# Editing a nanobody against a PTS sugar transporter subunit IIA

The starting design is a nanobody (VHH) set against PTS sugar transporter subunit IIA from an unclassified Gemella; the target sequence may be a single domain of that protein.

Target: MIVDILKVNKTENIEGVYREVADYLHTNKILADKCVFFEELKHREELGSIKIYDDVYLPHILSENILKNIILRVDGYREKVLFILIGNADEEVRSKIFRIITKLLDRNFIEELFRYSKQEFEEKIKII

Starting design: EVQLVESGGGLVQAGGSLRLSCVASGIDISGKIMAWYRQPPGNERDWVATIYRDEAEYADSVKGRFTVSRDNAKNTLYLQMNSLEPEDTATYYCWDFERNIWGQGTLVTVSS

Modelled complex:
């Protein structure tokens, strides 16, 4: 599982964040098709909000369009955004995602995660 | 329409037990990530427990005393609360991860 950070630049809305993330993921061969990615995000939002708190977005997708499993923190946006993108989800991966999501439900844990350096963020997620 | 309705709250003495229920309608909760939160008077909501399929995780403050479970046939989530303490006094909410929806809550008051 990849654990990474993307700094977005002067993005005014969440759709702009989605575009920068899609470009990053596609360039790094983590995402097969950007258009499919946007459709999957839209579909996920139709099931219900991806905001778990007023200032925290947690977009999550399970799809063959995701070539490498990744947890991606976004820096440089006014709100906290953390992507959970899964392409291959055997039972071990699903159990780890459940434990990670459980930690993310704790607001204190989320706030600490967004204060960590890249190295600390990667280490903290990997030990869950 | 998707709804979560909590019940089973009430007044209980310290050391006592309660079982909370959350009946879901409009959505099948089988195998999905569901959680219990609580909001103590005058405070923000705190995470209590999460369940996914047959796996459960608990906040340190309730581990060993609380058990989350699910009855798929009744589309109902439960929280068994034992050895209750005054600091467990709160409105308890069930929460659906997929749709990010909350119930209206059920009040638990633990007297000393």
């Amino acid at each position: 599982m990849i654990v990474d950070i993307l700094k977005v630049n002067k993005t005014e809305n969440i759709e702009g964040v989605y575009r920068e993330v899609a470009d990053y993921l596609h360039t790094n061969k983590i995402l097969a098709d950007k258009c499919v990615f946007f459709e999957e995000l839209k579909h996920r939002e139709e099931l219900g909000s991806i905001k778990i708190y007023d200032d925290v977005y947690l977009p999550h997708i399970l799809s063959e369009n995701i070539l490498k499993n990744i947890i991606l923190r976004v820096d440089g946006y006014r709100e906290k955004v953390l992507f959970i993108l899964i392409g291959n989800a055997d039972e071990e991966v699903r159990s780890k995602i459940f434990r990670i999501i459980t930690k993310l439900l704790d607001r204190n844990f989320i706030e600490e995660l967004f204060r960590y350096s890249k190295q600390e963020f990667e280490e903290k997620i990997k030990i869950i | 329409e998707v709804q979560l309705v909590e019940s089973g709250g009430g007044l209980v003495q310290a050391g006592g037990s309660l079982r909370l229920s959350c009946v879901a309608s409009g959505i099948d909760i089988s195998g999905k990530i569901m959680a219990w939160y609580r909001q103590p008077p005058g405070n923000e909501r705190d995470w209590v427990a999460t369940i996914y399929r047959d796996e459960a995780e608990y906040a340190d403050s309730v581990k060993g005393r609380f058990t989350v479970s699910r009855d798929n046939a009744k589309n109902t989530l439960y929280l068994q609360m034992n050895s209750l303490e005054p600091e467990d006094t709160a409105t308890y909410y069930c929460w659906d991860f997929e749709r990010n929806i909350w119930g209206q809550g059920t009040l638990v008051t633990v007297s000393s």

Residues are numbered sequentially along each chain, without an antibody numbering scheme. All structures and changes in binding described here come from computation, not experiment.

The binder's CDR2 lies along a target helix running through E91, R94, S95, F98 and T102. Its framework residues Y37 and W47, together with W95 of CDR3, meet target L105. The rest of CDR3 reaches a neighboring surface that includes target R44, L47, K51 and H60.

## 1. Y52H and R53Y

In CDR2, binder Y52 rests against target R94 and F98, while binder R53 forms a salt bridge with target E91. For this binder, Y52H with R53Y is predicted to be roughly binding-neutral, so the starting design stays.

H52 keeps only the contact with F98, and Y53 finds no lasting partner. The salt bridge may be dispensable, or one edit may offset the other.

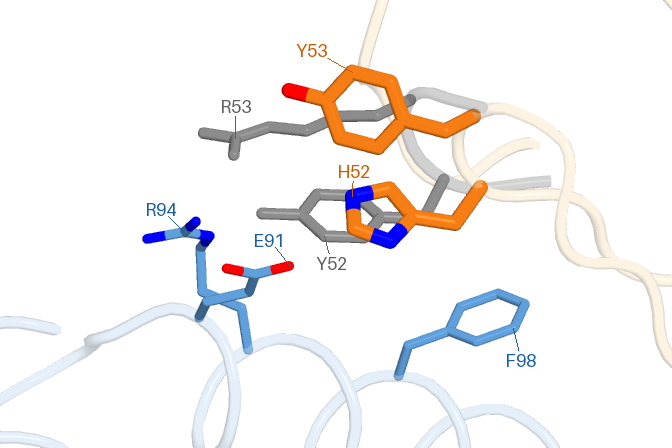
Y52H and R53Y beside target E91, R94 and F98, with old side chains in gray, new ones in orange and target residues in blue. These views use one predicted model apiece and draw its polar contacts as dashes; a bond that most other predictions lack is treated as absent in the text.

## 2. Y52Q

Y52Q alone replaces the ring lying on target R94 and F98 with a flexible amide. Introduced into this binder, it is a predicted improvement for binding and is carried forward.

Q52 touches only F98, so added contact does not explain the gain. A slimmer polar side chain may sit more easily beside the charged R94.

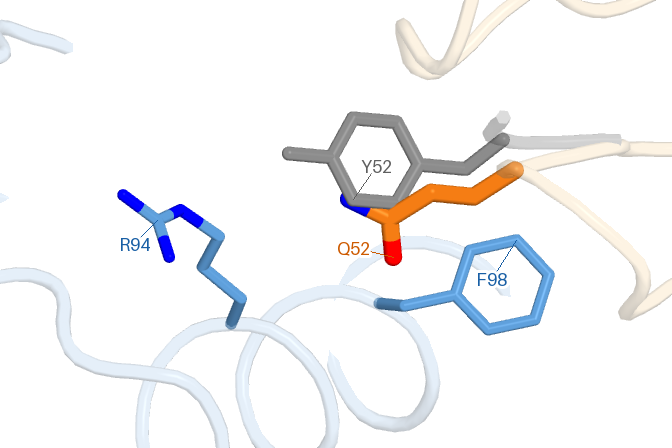
Y52Q with target R94 and F98.

## 3. E57M

Binder E57, also in CDR2, lies against target F98 and T102. For the E57M variant, binding to the target probably improves, and the edit is kept.

M57 retains those neighbors and adds target R99, although binder Y37 loses touch with target L105. Methionine likely suits the aromatic ring and threonine methyl group better than a carboxylate, which is costly to shield from water.

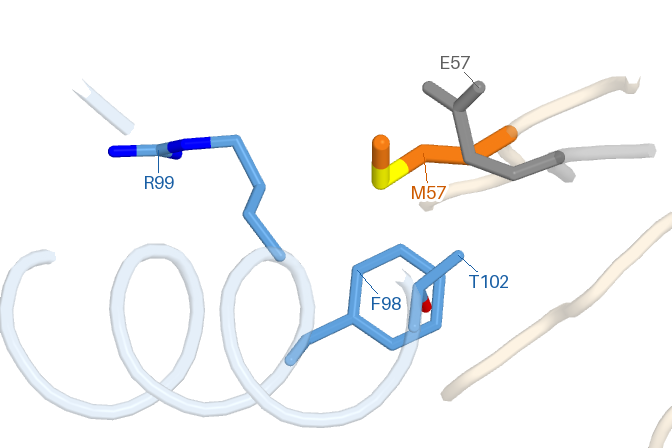
E57M with target F98, R99 and T102.

## 4. E98W

In CDR3, binder E98 hydrogen-bonds through its backbone to target R44. For this binder, E98W is expected to hinder binding, and it is dropped.

W98 preserves the backbone bond and adds packing against target H60, I61 and L62. More contact does not ensure a better design: the indole may be awkward to accommodate, or the negative charge near R44 may be missed.

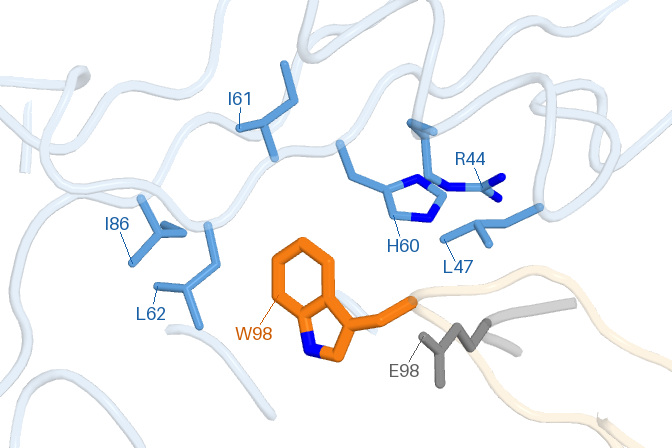
E98W with target R44, L47, H60, I61 and L62.

## 5. A56T

Binder A56 in CDR2 only grazes target F98. Introduced into this binder, A56T is a computed improvement for binding and joins the best design so far.

T56 is just as marginal a contact, but a salt bridge appears elsewhere, between binder framework E44 and target R107. The benefit may be indirect, through the shape of CDR2 or the seating of the binder.

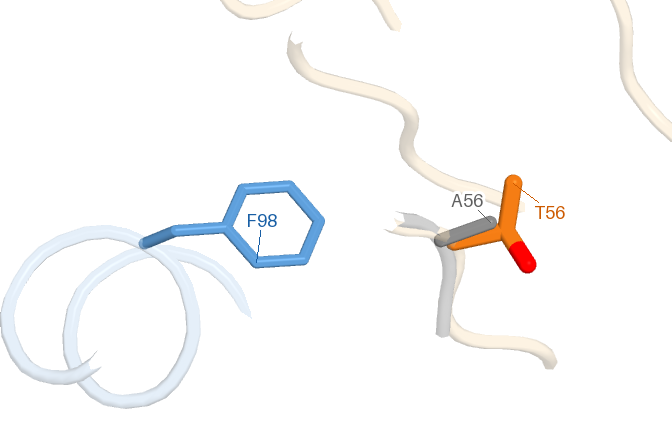
A56T with target F98.

## 6. Q52L

Binder Q52, which sits against target F98, becomes a nonpolar leucine. For the Q52L variant, binding probably deteriorates sharply, so glutamine stays.

L52 touches both R94 and F98, but the wider interface shifts. Binder E55 loses its packing on target S95, binder F97 leaves target L58, and binder E98 loses its backbone bond to target R44. CDR3 gains contacts with target H60, while binder E44 approaches the like-charged target D54. A branched side chain with no polar group may unsettle the fit at this position.

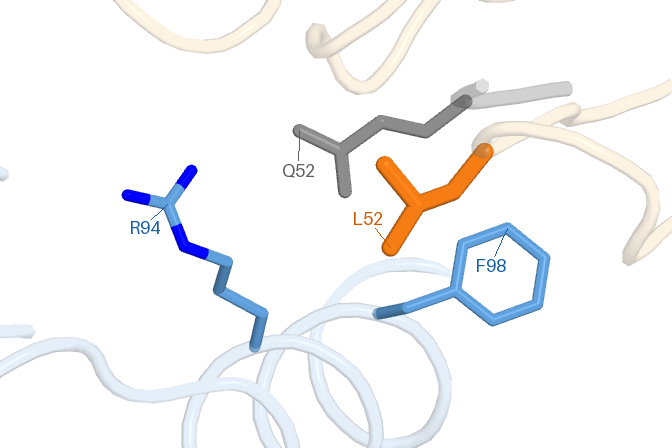
Q52L with target R94 and F98.

## 7. T50S and R99K

Binder T50 in CDR2 packs against target F98 and T102, and binder R99 in CDR3 now only skims target L47, G48 and S49. For this binder, T50S with R99K is predicted to hinder binding severely, and neither is kept.

Both new residues have the same neighbors as before, and binder Y37 regains target L105, so the contacts do not explain the loss. Removing the threonine methyl could loosen packing, but the effects of the two edits cannot be separated.

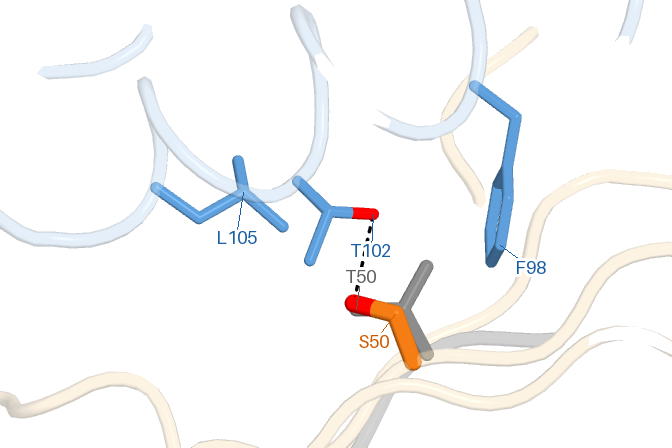
T50S with target F98, T102 and L105.

## 8. I51V

Binder I51 in CDR2 makes only glancing contact with target F98. Introduced into this binder, I51V is a major predicted setback for binding and is discarded.

V51 brushes F98 in the same way, leaving no explanation at the interface. This position usually faces into a nanobody's core, so a shorter side chain may give CDR2 less support.

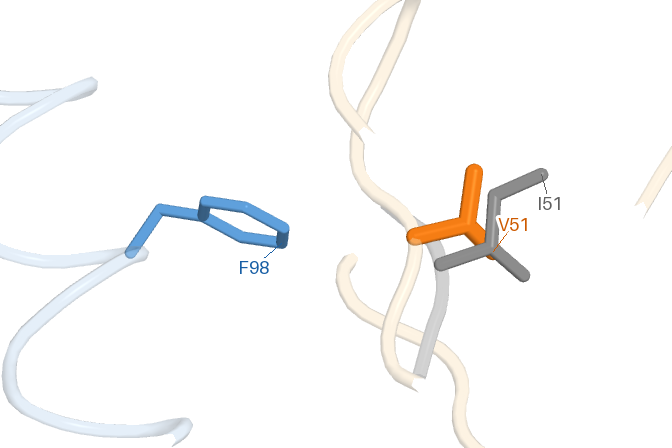
I51V with target F98.

## 9. R53L

In the best design so far, binder R53 lies near the like-charged target R94 and no longer pairs with target E91. For the R53L variant, binding probably improves, and the edit is adopted.

L53 packs against R94, and its neighbors engage that arginine too: binder Q52 through packing and a hydrogen bond, and binder E55 through a salt bridge. Relief of charge repulsion plausibly outweighs the losses, which are the bridge from binder E44 to target R107 and the packing of binder N100 on target S49.

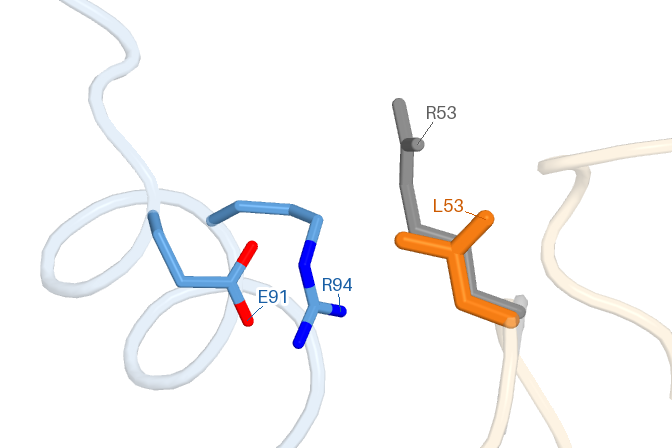
R53L with target E91 and R94.

## 10. K32R and F97Y

Binder K32 in CDR1 has no persistent target contact, whereas binder F97 in CDR3 nestles against target L58, H60 and I101. For this binder, K32R with F97Y is predicted to help binding, and both are carried forward.

R32 likewise lacks a stable partner. Y97 preserves the ring's packing and adds a hydrogen bond to H60. That bond is a plausible source of the gain, although neither edit is tested alone.

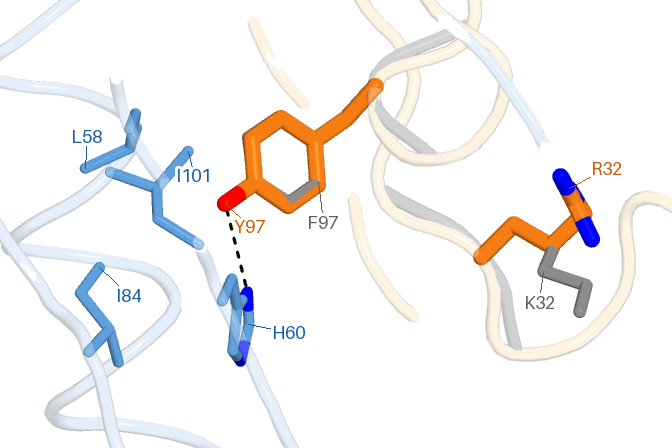
F97Y and K32R, with target L58, H60, I84 and I101.

## 11. R99F

Binder R99 lightly touches target L47, G48 and S49. Introduced into this binder, R99F is an expected setback for binding, so arginine remains.

F99 packs on L47, but binder E98 loses that same residue. Binder Y97 also gives up its contact with target L58 and its hydrogen bond to target H60. The new ring may gain its place by displacing the rest of CDR3.

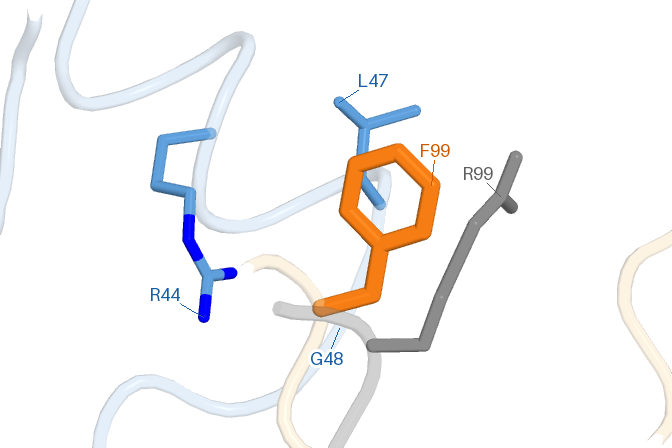
R99F with target R44, L47 and G48.

## 12. T56F

Binder T56 sits at the fringe of target F98. For the T56F variant, binding probably deteriorates greatly, and threonine is retained.

The larger F56 still only grazes F98. Meanwhile, binder Y97 loses target L58 and its bond to target H60, and binder E98 leaves target L47. With threonine favored over both alanine and phenylalanine, this position seems to suit a modest, polar side chain, perhaps for the sake of loop shape.

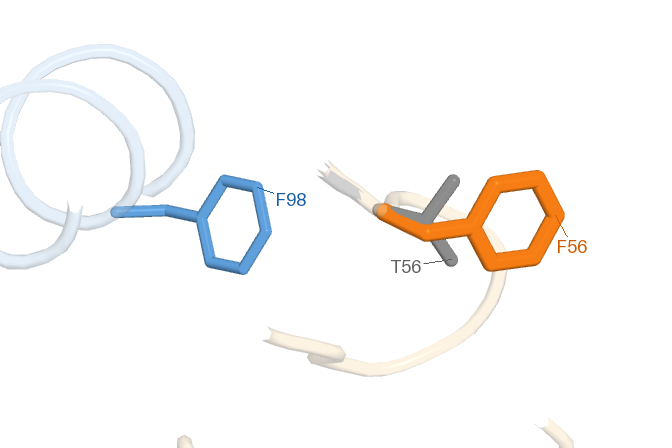
T56F with target F98.

## 13. M57Q

Binder M57 lies across target F98, R99 and T102. For this binder, M57Q is computed to hinder binding and is set aside.

Q57 keeps F98 and T102 but loses R99. Binder E98 gains a backbone bond to target H60 and leaves target L47, while binder Y97 loses its own H60 bond and its contact with target L58. Glutamine and glutamate both trail methionine, which suggests a preference for nonpolar character rather than simply for no charge.

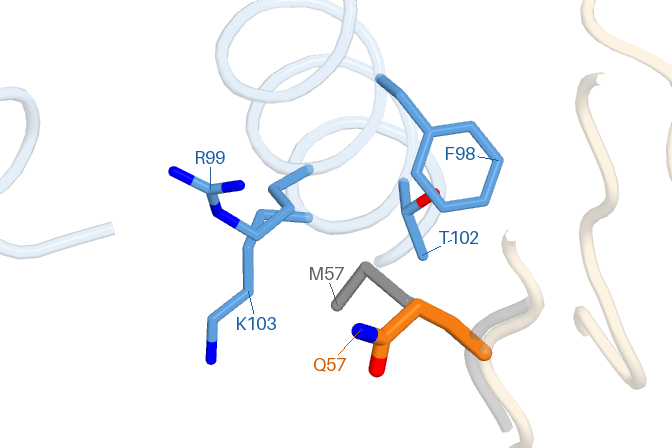
M57Q with target F98, R99, T102 and K103.

## 14. Y97N

Binder Y97 packs against target L58, H60 and I101 and hydrogen-bonds to H60. For the binder carrying Y97N, the edit is a predicted setback for binding, so tyrosine stays.

N97 still bonds to H60 and touches I101, but it no longer packs on L58 or H60. The hydrogen bond apparently cannot make up for the missing ring.

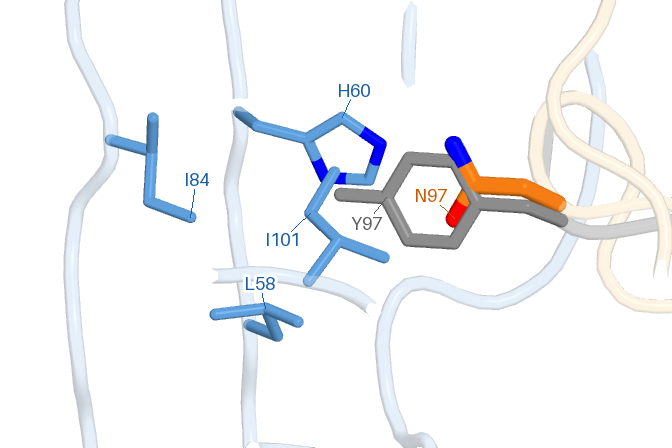
Y97N with target L58, H60, I84 and I101.

## 15. E55T and M57Y

Binder E55 in CDR2 forms salt bridges with target R94 and R99, hydrogen-bonds to S95 and packs on S95 and F98, despite lying near the like-charged E91. Binder M57 covers target F98, R99 and T102. For the variant with E55T and M57Y, binding probably deteriorates markedly, and both edits are rejected.

The modelled placement is too uncertain to assign new contacts. Threonine cannot form the salt bridges, and tyrosine may crowd the helix, but either or both could be responsible.

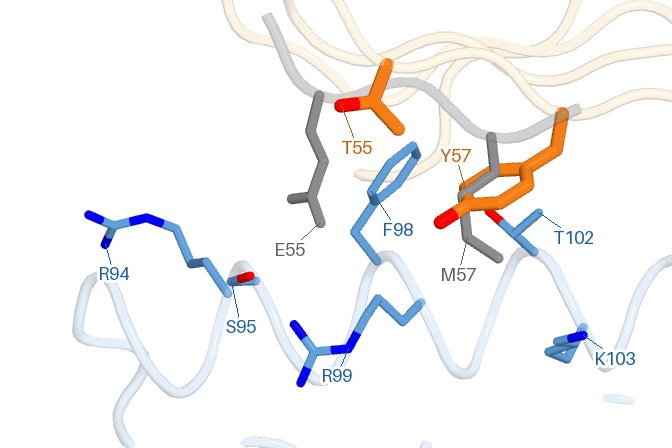
E55T and M57Y with target R94, S95, F98, R99, T102 and K103.

## 16. Y97S

Y97S removes the binder ring that meets target L58, H60 and I101 while keeping a hydroxyl group. For this binder, the edit is predicted to hinder binding greatly and is not kept.

S97 merely brushes target R44, and binder E98 loses target L47. Serine seems too short to provide either the packing of tyrosine or the H60 bond that asparagine retains.

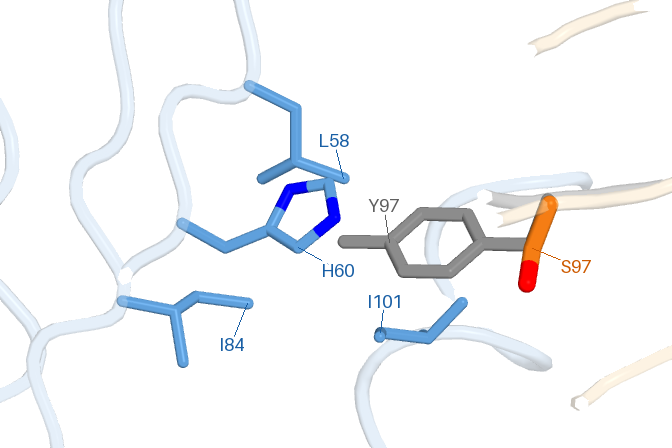
Y97S with target L58, H60, I84 and I101.

## What this target favors

The best design overall is variant 10, which carries K32R, Y52Q, R53L, A56T, E57M and F97Y. Its predicted binding is far better than that of the starting design, and its interface is modelled with confidence.

Final design: EVQLVESGGGLVQAGGSLRLSCVASGIDISGRIMAWYRQPPGNERDWVATIQLDETMYADSVKGRFTVSRDNAKNTLYLQMNSLEPEDTATYYCWDYERNIWGQGTLVTVSS

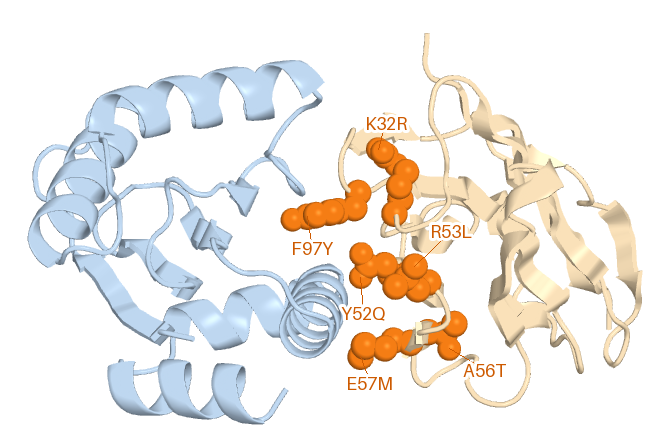
The final complex, with the target in pale blue, the binder in pale orange and side chains that differ from the start as orange spheres.

The predictions favor close, largely nonpolar packing along the target helix from F98 to L105. Binder I33, T50 and M57 gather around F98, and binder W47 and W95 cover L105. Position 57 does better with methionine than with glutamate or glutamine.

Around target R94, the favored arrangement is a polar glutamine at binder position 52 and an uncharged leucine at 53, with E55 bridging target R94 and R99. At target L58, H60 and I101, the predictions favor an aromatic ring at binder position 97, with tyrosine also supplying a hydrogen bond. Binder E98 and N100 secure the adjoining edge through backbone-mediated bonds to target R44, S49 and K51.

The predictions argue against leucine at binder position 52, a positive charge at 53 facing target R94, small polar residues at 97, and the bulky aromatics tried at 56, 98 and 99. The pairs T50S with R99K and E55T with M57Y are also disfavored. Even residues that scarcely meet the target matter, with isoleucine preferred at binder position 51 and threonine at 56.